Substitutions in a minibinder directed at a DUF3037 domain-containing protein

The target was a DUF3037 domain-containing protein, and the starting design was a 92-residue minibinder.

Target sequence: MTTATPSLLGFDYALLRAVPRVDRSERINVGALLYCPGADFLGAAIHVDADRLRALDPDIDIEMVTAALDTIRAVCAGGPEGGPAGSGTRGARFGWLTAPRSTVIQTSPVHGGLTTDPAAELKRLMGRLVH

Starting design: EEVLVRRMRDGVRVLVAVVDENGDILRQTDSVRLDPDGRPVTVEATSEAGDSITVTVTYDADADRAIVEAGGEVWSAPVKDSIINPVRATKQ

Structure prediction before any mutation:
Amino acid sequence: MTTATPSLLGFDYALLRAVPRVDRSERINVGALLYCPGADFLGAAIHVDADRLRALDPDIDIEMVTAALDTIRAVCAGGPEGGPAGSGTRGARFGWLTAPRSTVIQTSPVHGGLTTDPAAELKRLMGRLVH
Amino acid sequence: EEVLVRRMRDGVRVLVAVVDENGDILRQTDSVRLDPDGRPVTVEATSEAGDSITVTVTYDADADRAIVEAGGEVWSAPVKDSIINPVRATKQ
């Protein structure tokens, strides 16, 4: 009965990083993406600390950062608001979201782990690595 | 204790978890790149408390198997179909 153990599933994740000045290579974690195909899960969590961003670049346009993150959230969720990138499978969308870019929002390298609950895992990663 | 092995979607990295008899993770590694020539690769498997052990992974490319040494014990696992679900390794 309770001897059944929830299955451990493989997941991939990447951090979302704000890079206010690409030429200075300074960055702050502002979110995470998590893809768990065994649970049919692709999720994003975002937390922007404007004071930390302004400490790196006093002239930073927080609304531009927020708009870029909203696009990422829309692609992650899928559907027409994500544009052509939002129309693919969860795996294809994760691949698109984690592709290298020279923009104000960049992703970390893809990391992996095992979990029984990808939504809870995303929250845990946010607490450890973003907040 | 049991050992689980998972291949990353890039097909060249694996990660290793050590689990107890209930399936709870005791320690796990970051991903490590398999050496296609079969040279051993080392990585640390760390618990939530920060305790770690060294894990050595050797890849048998002909059989598509990972050979894992941890804690003085040796396991092996097929890794062909381990991208979505981890595979339980067999103790040697």
């Amino acid at each position: 009965m309770t001897t059944a153990t929830p299955s451990l599933l493989g997941f991939d994740y990447a951090l979302l990083r704000a890079v206010p000045r690409v030429d200075r290579s300074e960055r702050i974690n502002v979110g995470a993406l998590l893809y768990c195909p065994g649970a049919d899960f692709l999720g994003a969590a975002i937390h922007v600390d404007a004071d930390r961003l302004r400490a790196l670049d006093p002239d930073i346009d927080i609304e531009m950062v927020t708009a870029a993150l909203d696009t990422i959230r829309a692609v992650c969720a899928g559907g027409p608001e994500g544009g052509p990138a939002g129309s693919g499978t969860r795996g294809a969308r994760f691949g698109w979201l984690t592709a290298p870019r020279s923009t104000v929002i960049q992703t970390s390298p893809v990391h992996g782990g095992l979990t029984t609950d990808p939504a809870a895992e995303l929250k845990r990663l946010m607490g450890r690595l973003v907040h | 204790e049991e050992v689980l092995v998972r291949r990353m979607r890039d097909g060249v990295r694996v990660l290793v978890a050590v689990v107890d008899e209930n399936g709870d993770i005791l320690r796990q590694t970051d991903s490590v790149r398999l050496d296609p020539d079969g040279r051993p690769v080392t990585v640390e498997a760390t618990s939530e408390a920060g305790d770690s052990i060294t894990v050595t992974v050797t890849y048998d490319a002909d059989a598509d198997r990972a050979i894992v040494e941890a804690g003085g014990e040796v396991w092996s696992a097929p890794v062909k179909d381990s991208i979505i679900n981890p595979v339980r390794a067999t103790k040697q």

All structures, and every gain, loss or neutral effect described, were computational estimates rather than measurements.

The binder lay across two target strands, around Gly10 and Leu114. From its first strand, Leu4 packed on target Leu114, while Arg6 touched Gly10 and Leu114, hydrogen-bonded to the Phe11 backbone and formed a salt bridge with Asp12. Leu15, on its second strand, covered target Gly112, Gly113 and Leu114. Binder loops supplied Met8, Arg9, Arg13, Ile25, Ile84 and Pro86. This design served as the first lead.

(1) The M8K/Q28L/P86N variant was predicted to bind far less tightly than the current lead, and could not be placed reliably. Binder Met8 had packed on target His111 and Gly112, Pro86 on Leu8, Leu9 and Leu114, and Gln28 had grazed Gly113 and Leu114. Losing nonpolar packing was a plausible cause, though no single substitution could be blamed.

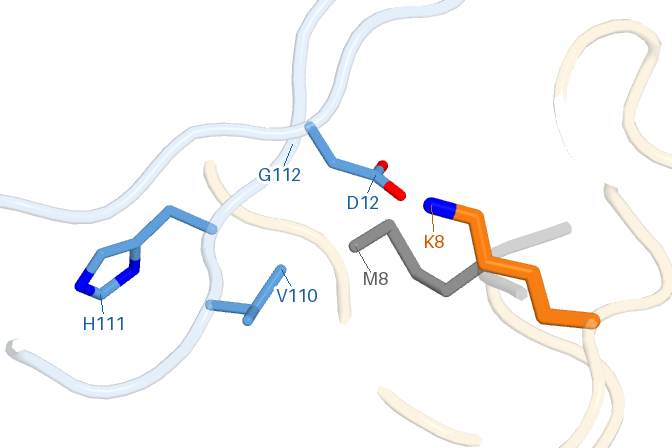
M8K laid onto the earlier design's pose near target Asp12, His111 and Gly112, with the old side chain gray, the new one orange and target residues blue. In every panel, a dashed line is a polar contact in that particular model; the text follows the consensus of the predictions, so the two can differ.

(2) I84D gave a predicted gain in affinity and became the current lead. Like isoleucine, the aspartate in this binder loop made a backbone-to-backbone hydrogen bond with target Gly10 and packed on Pro37. The unchanged contacts did not explain the gain; a polar side chain may simply have suited the loop better.

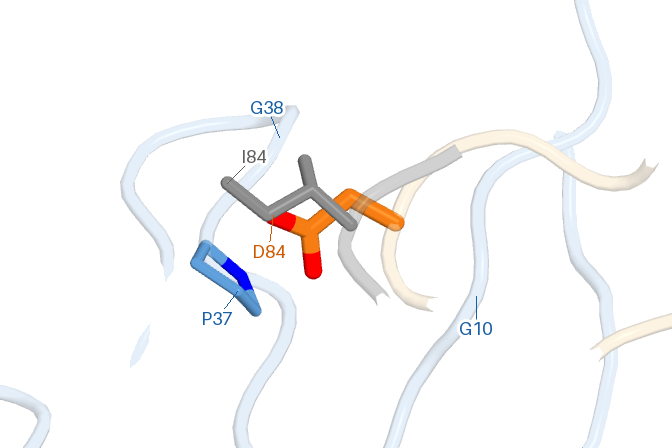
I84D beside target Gly10, Pro37 and Gly38.

(3) The binder bearing R6L was expected to stick far worse than the current lead, and no dependable complex emerged. Leucine might preserve some nonpolar packing, but it could reproduce neither arginine's salt bridge with target Asp12 nor a side-chain hydrogen bond to the Phe11 backbone.

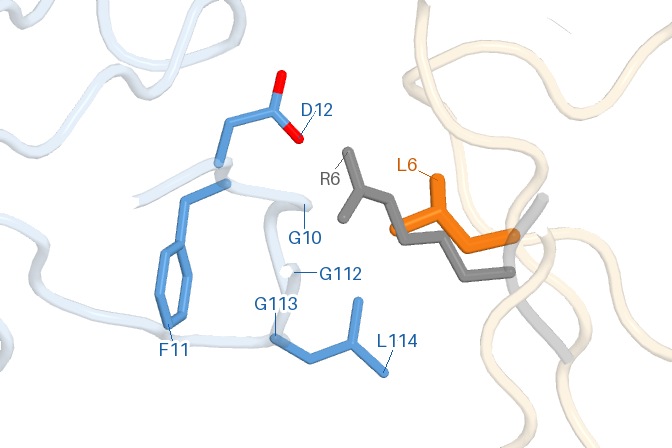
R6L with target Gly10, Phe11, Asp12 and Leu114.

(4) With R6F/R9D/G23Q in place, the modelled binder greatly underperformed the current lead, and its position was uncertain. In the lead, binder Arg6 and Arg9 both paired with target Asp12, while Gly23 only brushed Leu8. The variant removed both positive charges and added a negative one that might repel Asp12.

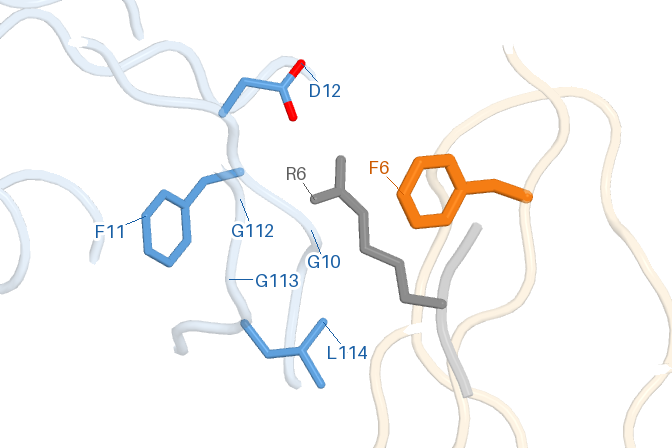
R6F laid onto the earlier design's pose near target Phe11, Asp12 and Leu114.

(5) For R6Q, the computed verdict was a severely impaired binder, with no reliable placement. Glutamine can donate hydrogen bonds but is shorter than arginine and uncharged, so polarity alone appeared insufficient for engaging target Phe11 and Asp12.

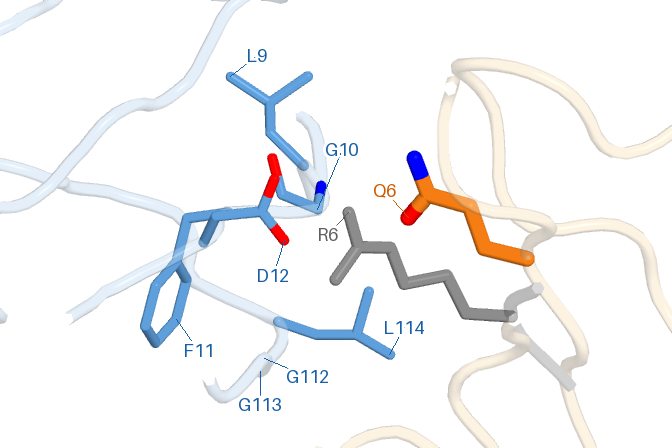
R6Q with target Gly10, Phe11, Asp12 and Leu114.

(6) Once R6V was introduced, predicted binding became much weaker and the arrangement of the complex unclear. Valine generally suits a strand, but its short, nonpolar side chain offered nothing to replace arginine's bonds to target Phe11 and Asp12.

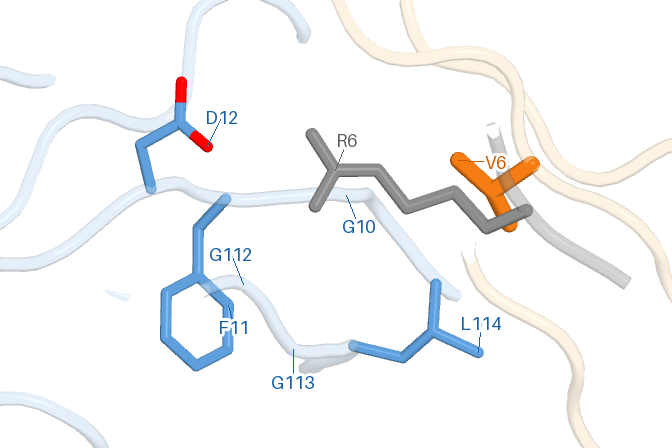
R6V with target Gly10, Phe11, Asp12 and Leu114.

(7) The R6N/R13I/E48D variant was predicted to bind far less tightly than the current lead, without a trustworthy pose. Binder Arg13 had hydrogen-bonded to the target's Val110 backbone, and Glu48 had lightly touched Arg124. Losing Arg6 could have sufficed, judging by its single substitutions, leaving the other effects unknown.

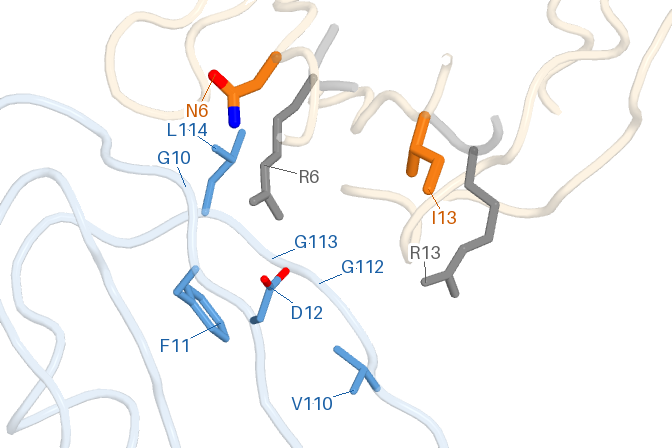
R6N/R13I with target Phe11, Asp12, Val110 and Leu114.

(8) R13H left predicted affinity about level, and the current lead was retained. Histidine lost the loop's hydrogen bond to target Val110 and made no lasting contact. Binder Met8 also let go of target His111, Leu15 of Gly112, and Gln28 of the Leu114 backbone, to which it hydrogen-bonded in the lead. Why these losses were tolerated was unclear.

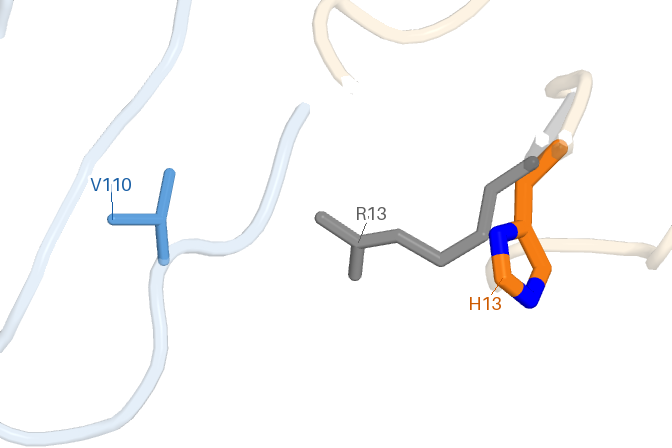
R13H beside target Val110.

(9) The binder bearing R9H/R13I/L15I was expected to stick far worse than the current lead and could not be positioned with confidence. It gave up the arginines that bonded to target Asp12 and Val110, and introduced a β-branched side chain over Gly112 to Leu114. Lost charge or altered shape could have contributed.

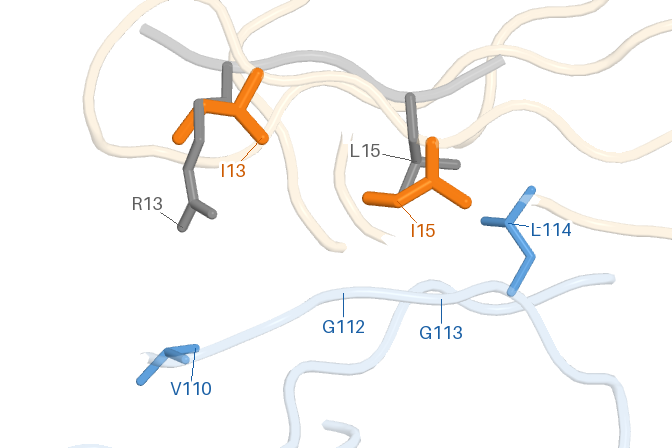
L15I/R13I with target Val110, Gly112, Gly113 and Leu114.

(10) With I83T in place, the modelled binder outperformed the current lead and replaced it. Both residues in this binder loop merely grazed target Gly10, so no new contact accounted for the gain. As at neighbouring position 84, a smaller, polar residue may have suited the edge of the interface.

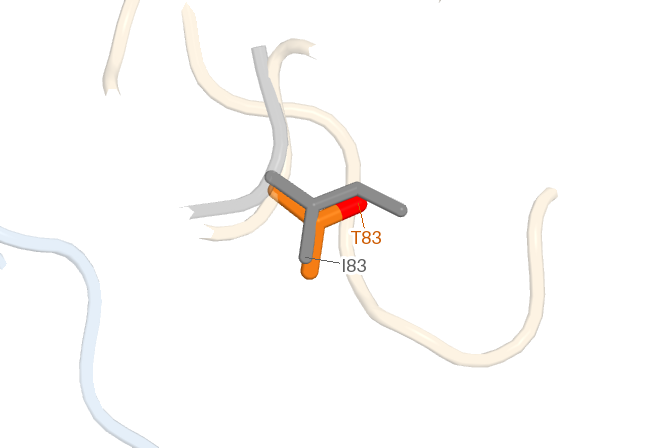
I83T, with no target residue close enough to be drawn.

(11) For L15N/A63R/K80E, the computed verdict was an impaired binder. Asn15 kept leucine's packing on target Gly112 to Leu114 and added a hydrogen bond to the Gly112 backbone. Binder Leu4 gained contact with target Leu8, and Pro86 with Leu9. Binder loop positions 63 and 80 had no steady target contact before or after, so the contacts left the decline unexplained.

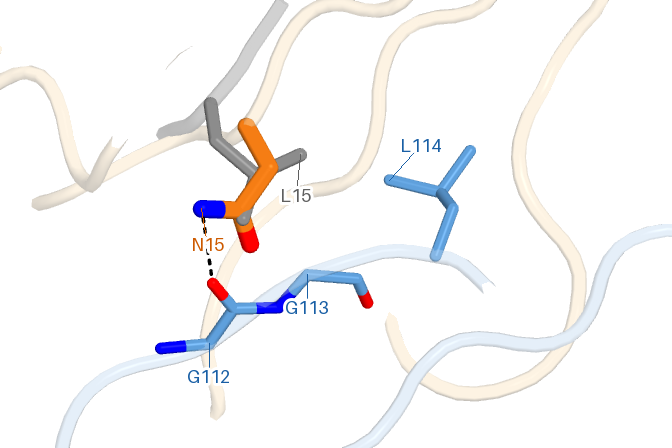
L15N against target Gly112, Gly113 and Leu114.

(12) Once L15A/A17Y/I25E was introduced, predicted binding became much weaker, with no credible pose. Binder Leu15 and Ile25 had packed on target Leu114, Ile25 also on Leu8, and Ala17 had just reached Leu114. Shrinking one side chain, enlarging another and charging the third probably spoiled the fit around this nonpolar patch.

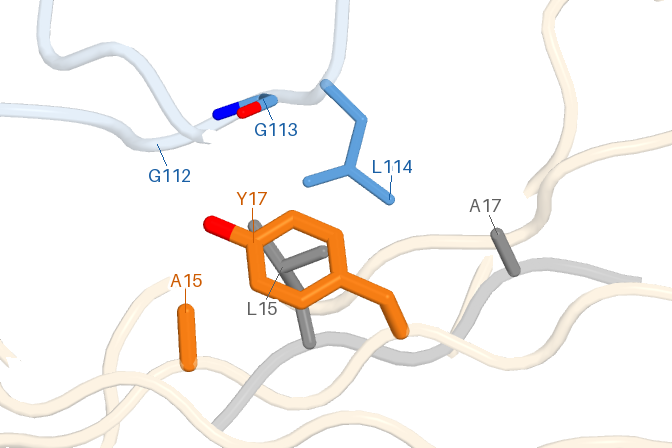
A17Y/L15A against target Gly112, Gly113 and Leu114.

(13) Taken alone, D84L was predicted to bind less tightly than the current lead. The backbone hydrogen bond to target Gly10 and the packing on Pro37 both persisted. Aspartate had now surpassed both isoleucine and leucine here, suggesting a preference for polarity or charge that the contacts did not reveal.

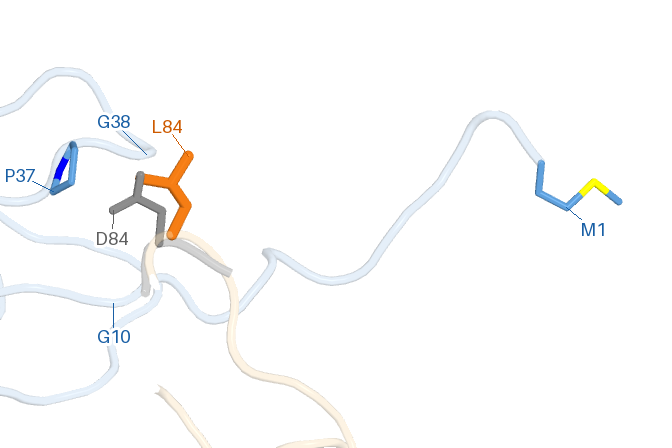
D84L beside target Gly10, Pro37 and Gly38.

(14) R6Q/T83S/D84I gave a large predicted loss of affinity and an unresolved binding position. It removed Arg6 from target Phe11 and Asp12, shortened the residue grazing Gly10, and restored the less favored isoleucine beside Pro37. R6Q had been highly damaging alone and was the likeliest main cause.

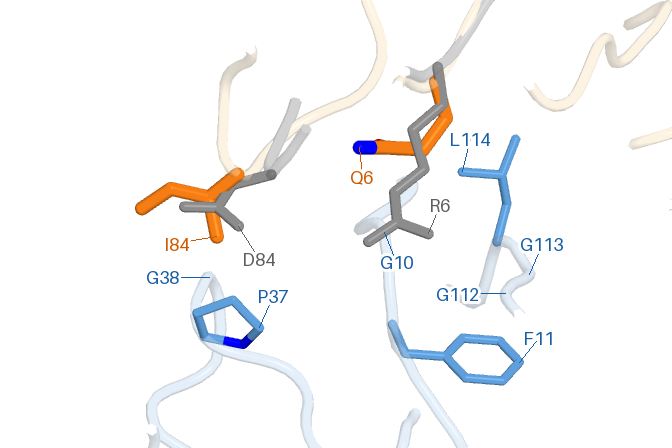
R6Q/D84I with target Gly10, Phe11, Pro37 and Leu114.

(15) The binder bearing R9Q/L15K/Q28L was expected to stick far worse than the current lead, and its placement was unreliable. Binder Arg9 had paired with target Asp12 and packed on Tyr35, while Gln28 had bonded to the Leu114 backbone. Besides removing these side chains, the variant put a charge where Leu15 had packed on Gly112 to Leu114, which may have been costly to bury.

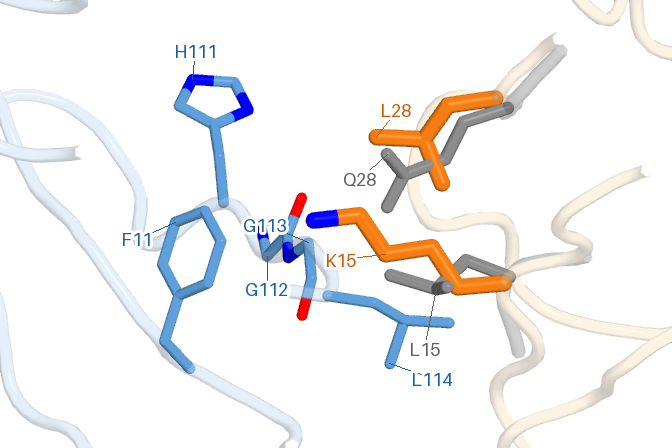
L15K/Q28L laid onto the earlier design's pose near target Gly112, Gly113 and Leu114.

(16) With A17R in place, the modelled binder greatly underperformed the current lead and yielded no convincing complex. Alanine, on the binder's second strand, had only skimmed target Leu114. That slight contact probably concealed a tight space, unable to accept a long, charged side chain.

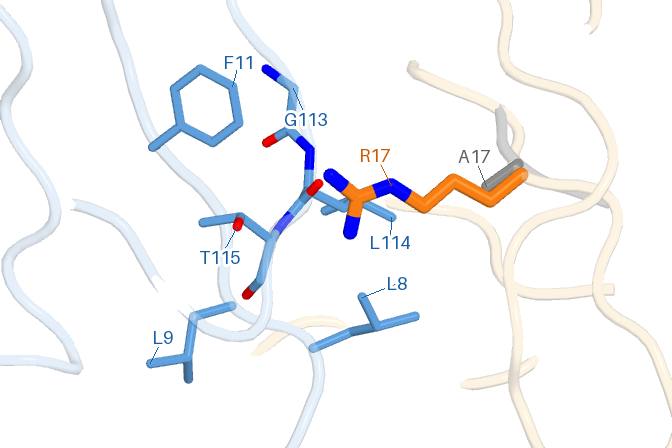
A17R laid onto the earlier design's pose near target Leu8, Phe11 and Leu114.

(17) For R13Q, the computed verdict was an impaired binder. The hydrogen bond to target Val110 disappeared with nothing in its place, and binder Met8 lost its packing on His111. Histidine had incurred these same losses without a clear penalty, so they could not fully explain the result.

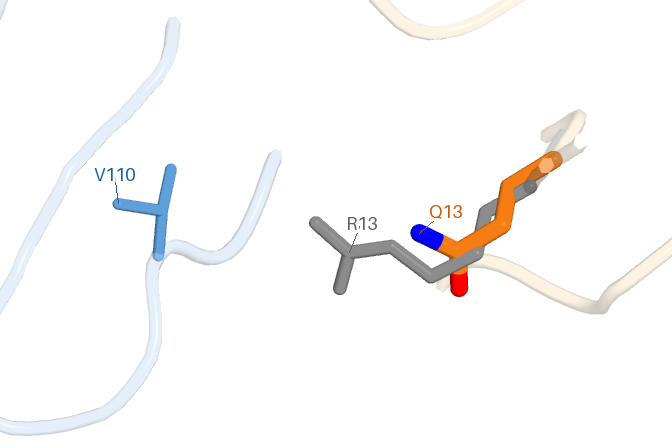
R13Q beside target Val110.

(18) Once L4Y/L15N/V79L was introduced, predicted binding became tighter, and the variant became the current lead. Tyr4 packed on target Leu8, whereas Leu4 had met Leu114. Asn15 retained leucine's packing and hydrogen-bonded to the backbones of target Gly112 and Gly113, which, lacking side chains, are accessible to an amide. Position 79 remained without steady target contact. Binder Ala17 now packed on target Leu114, Ser31 bonded to the Gly112 backbone and Glu48 formed a salt bridge with Arg124, although Arg6 lost packing on Phe11 and Arg9 on Tyr35. Since L15N had also appeared in a weaker variant in trial 11, the credit belonged to the combination.

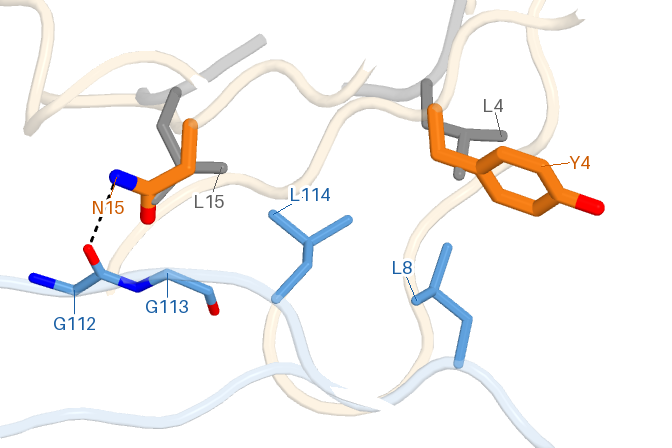
L15N/L4Y with target Leu8, Gly112, Gly113 and Leu114.

(19) Taken alone, T83S was predicted to bind about as tightly as the current lead, which was retained. Serine grazed target Gly10 as threonine had, while binder Pro86 lost its packing on Gly10. Threonine's extra methyl group appeared to matter little.

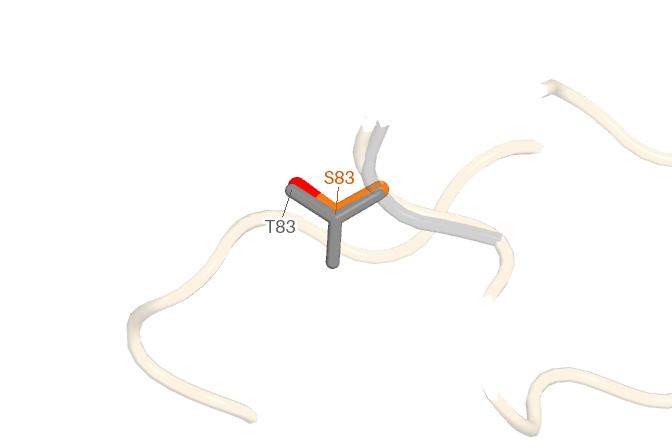
T83S, with no target residue close enough to be drawn.

The best design overall came from trial 18 and carried L4Y/L15N/V79L/I83T/D84 in place of the original residues, the last arising from I84D. It was predicted to bind far better than the starting design, with a confidently modelled interface.

Final design: EEVYVRRMRDGVRVNVAVVDENGDILRQTDSVRLDPDGRPVTVEATSEAGDSITVTVTYDADADRAIVEAGGEVWSAPLKDSTDNPVRATKQ

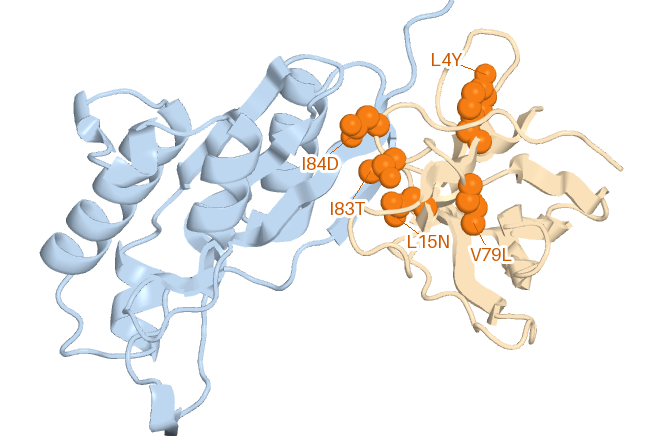
The whole final complex, with the target pale blue, the binder pale orange and side chains that differ from the start as orange spheres.

For this target, the predictions most clearly favored arginine at binder position 6, where its length and charge served target Phe11 and Asp12; every variant replacing it fared far worse. Arg9 also paired with Asp12 but was never tested alone. Arg13 reached the Val110 backbone, with histidine tolerated there and glutamine disfavored.

Around target Leu8 and Leu114, the favored design supplied packing from Tyr4, Ile25, Pro86 and a small Ala17, while Met8 covered His111 and Gly112. Neutral polar side chains, Asn15, Gln28 and Ser31, engaged the target backbone from Gly112 to Leu114, and Glu48 paired with Arg124, although none of these bonds was tested in isolation. Near target Gly10 and Pro37, the predictions favored threonine or serine at binder position 83 and aspartate at 84. They argued against large aliphatic residues at those two positions, a bulky charged residue at 17 and, above all, the loss of Arg6.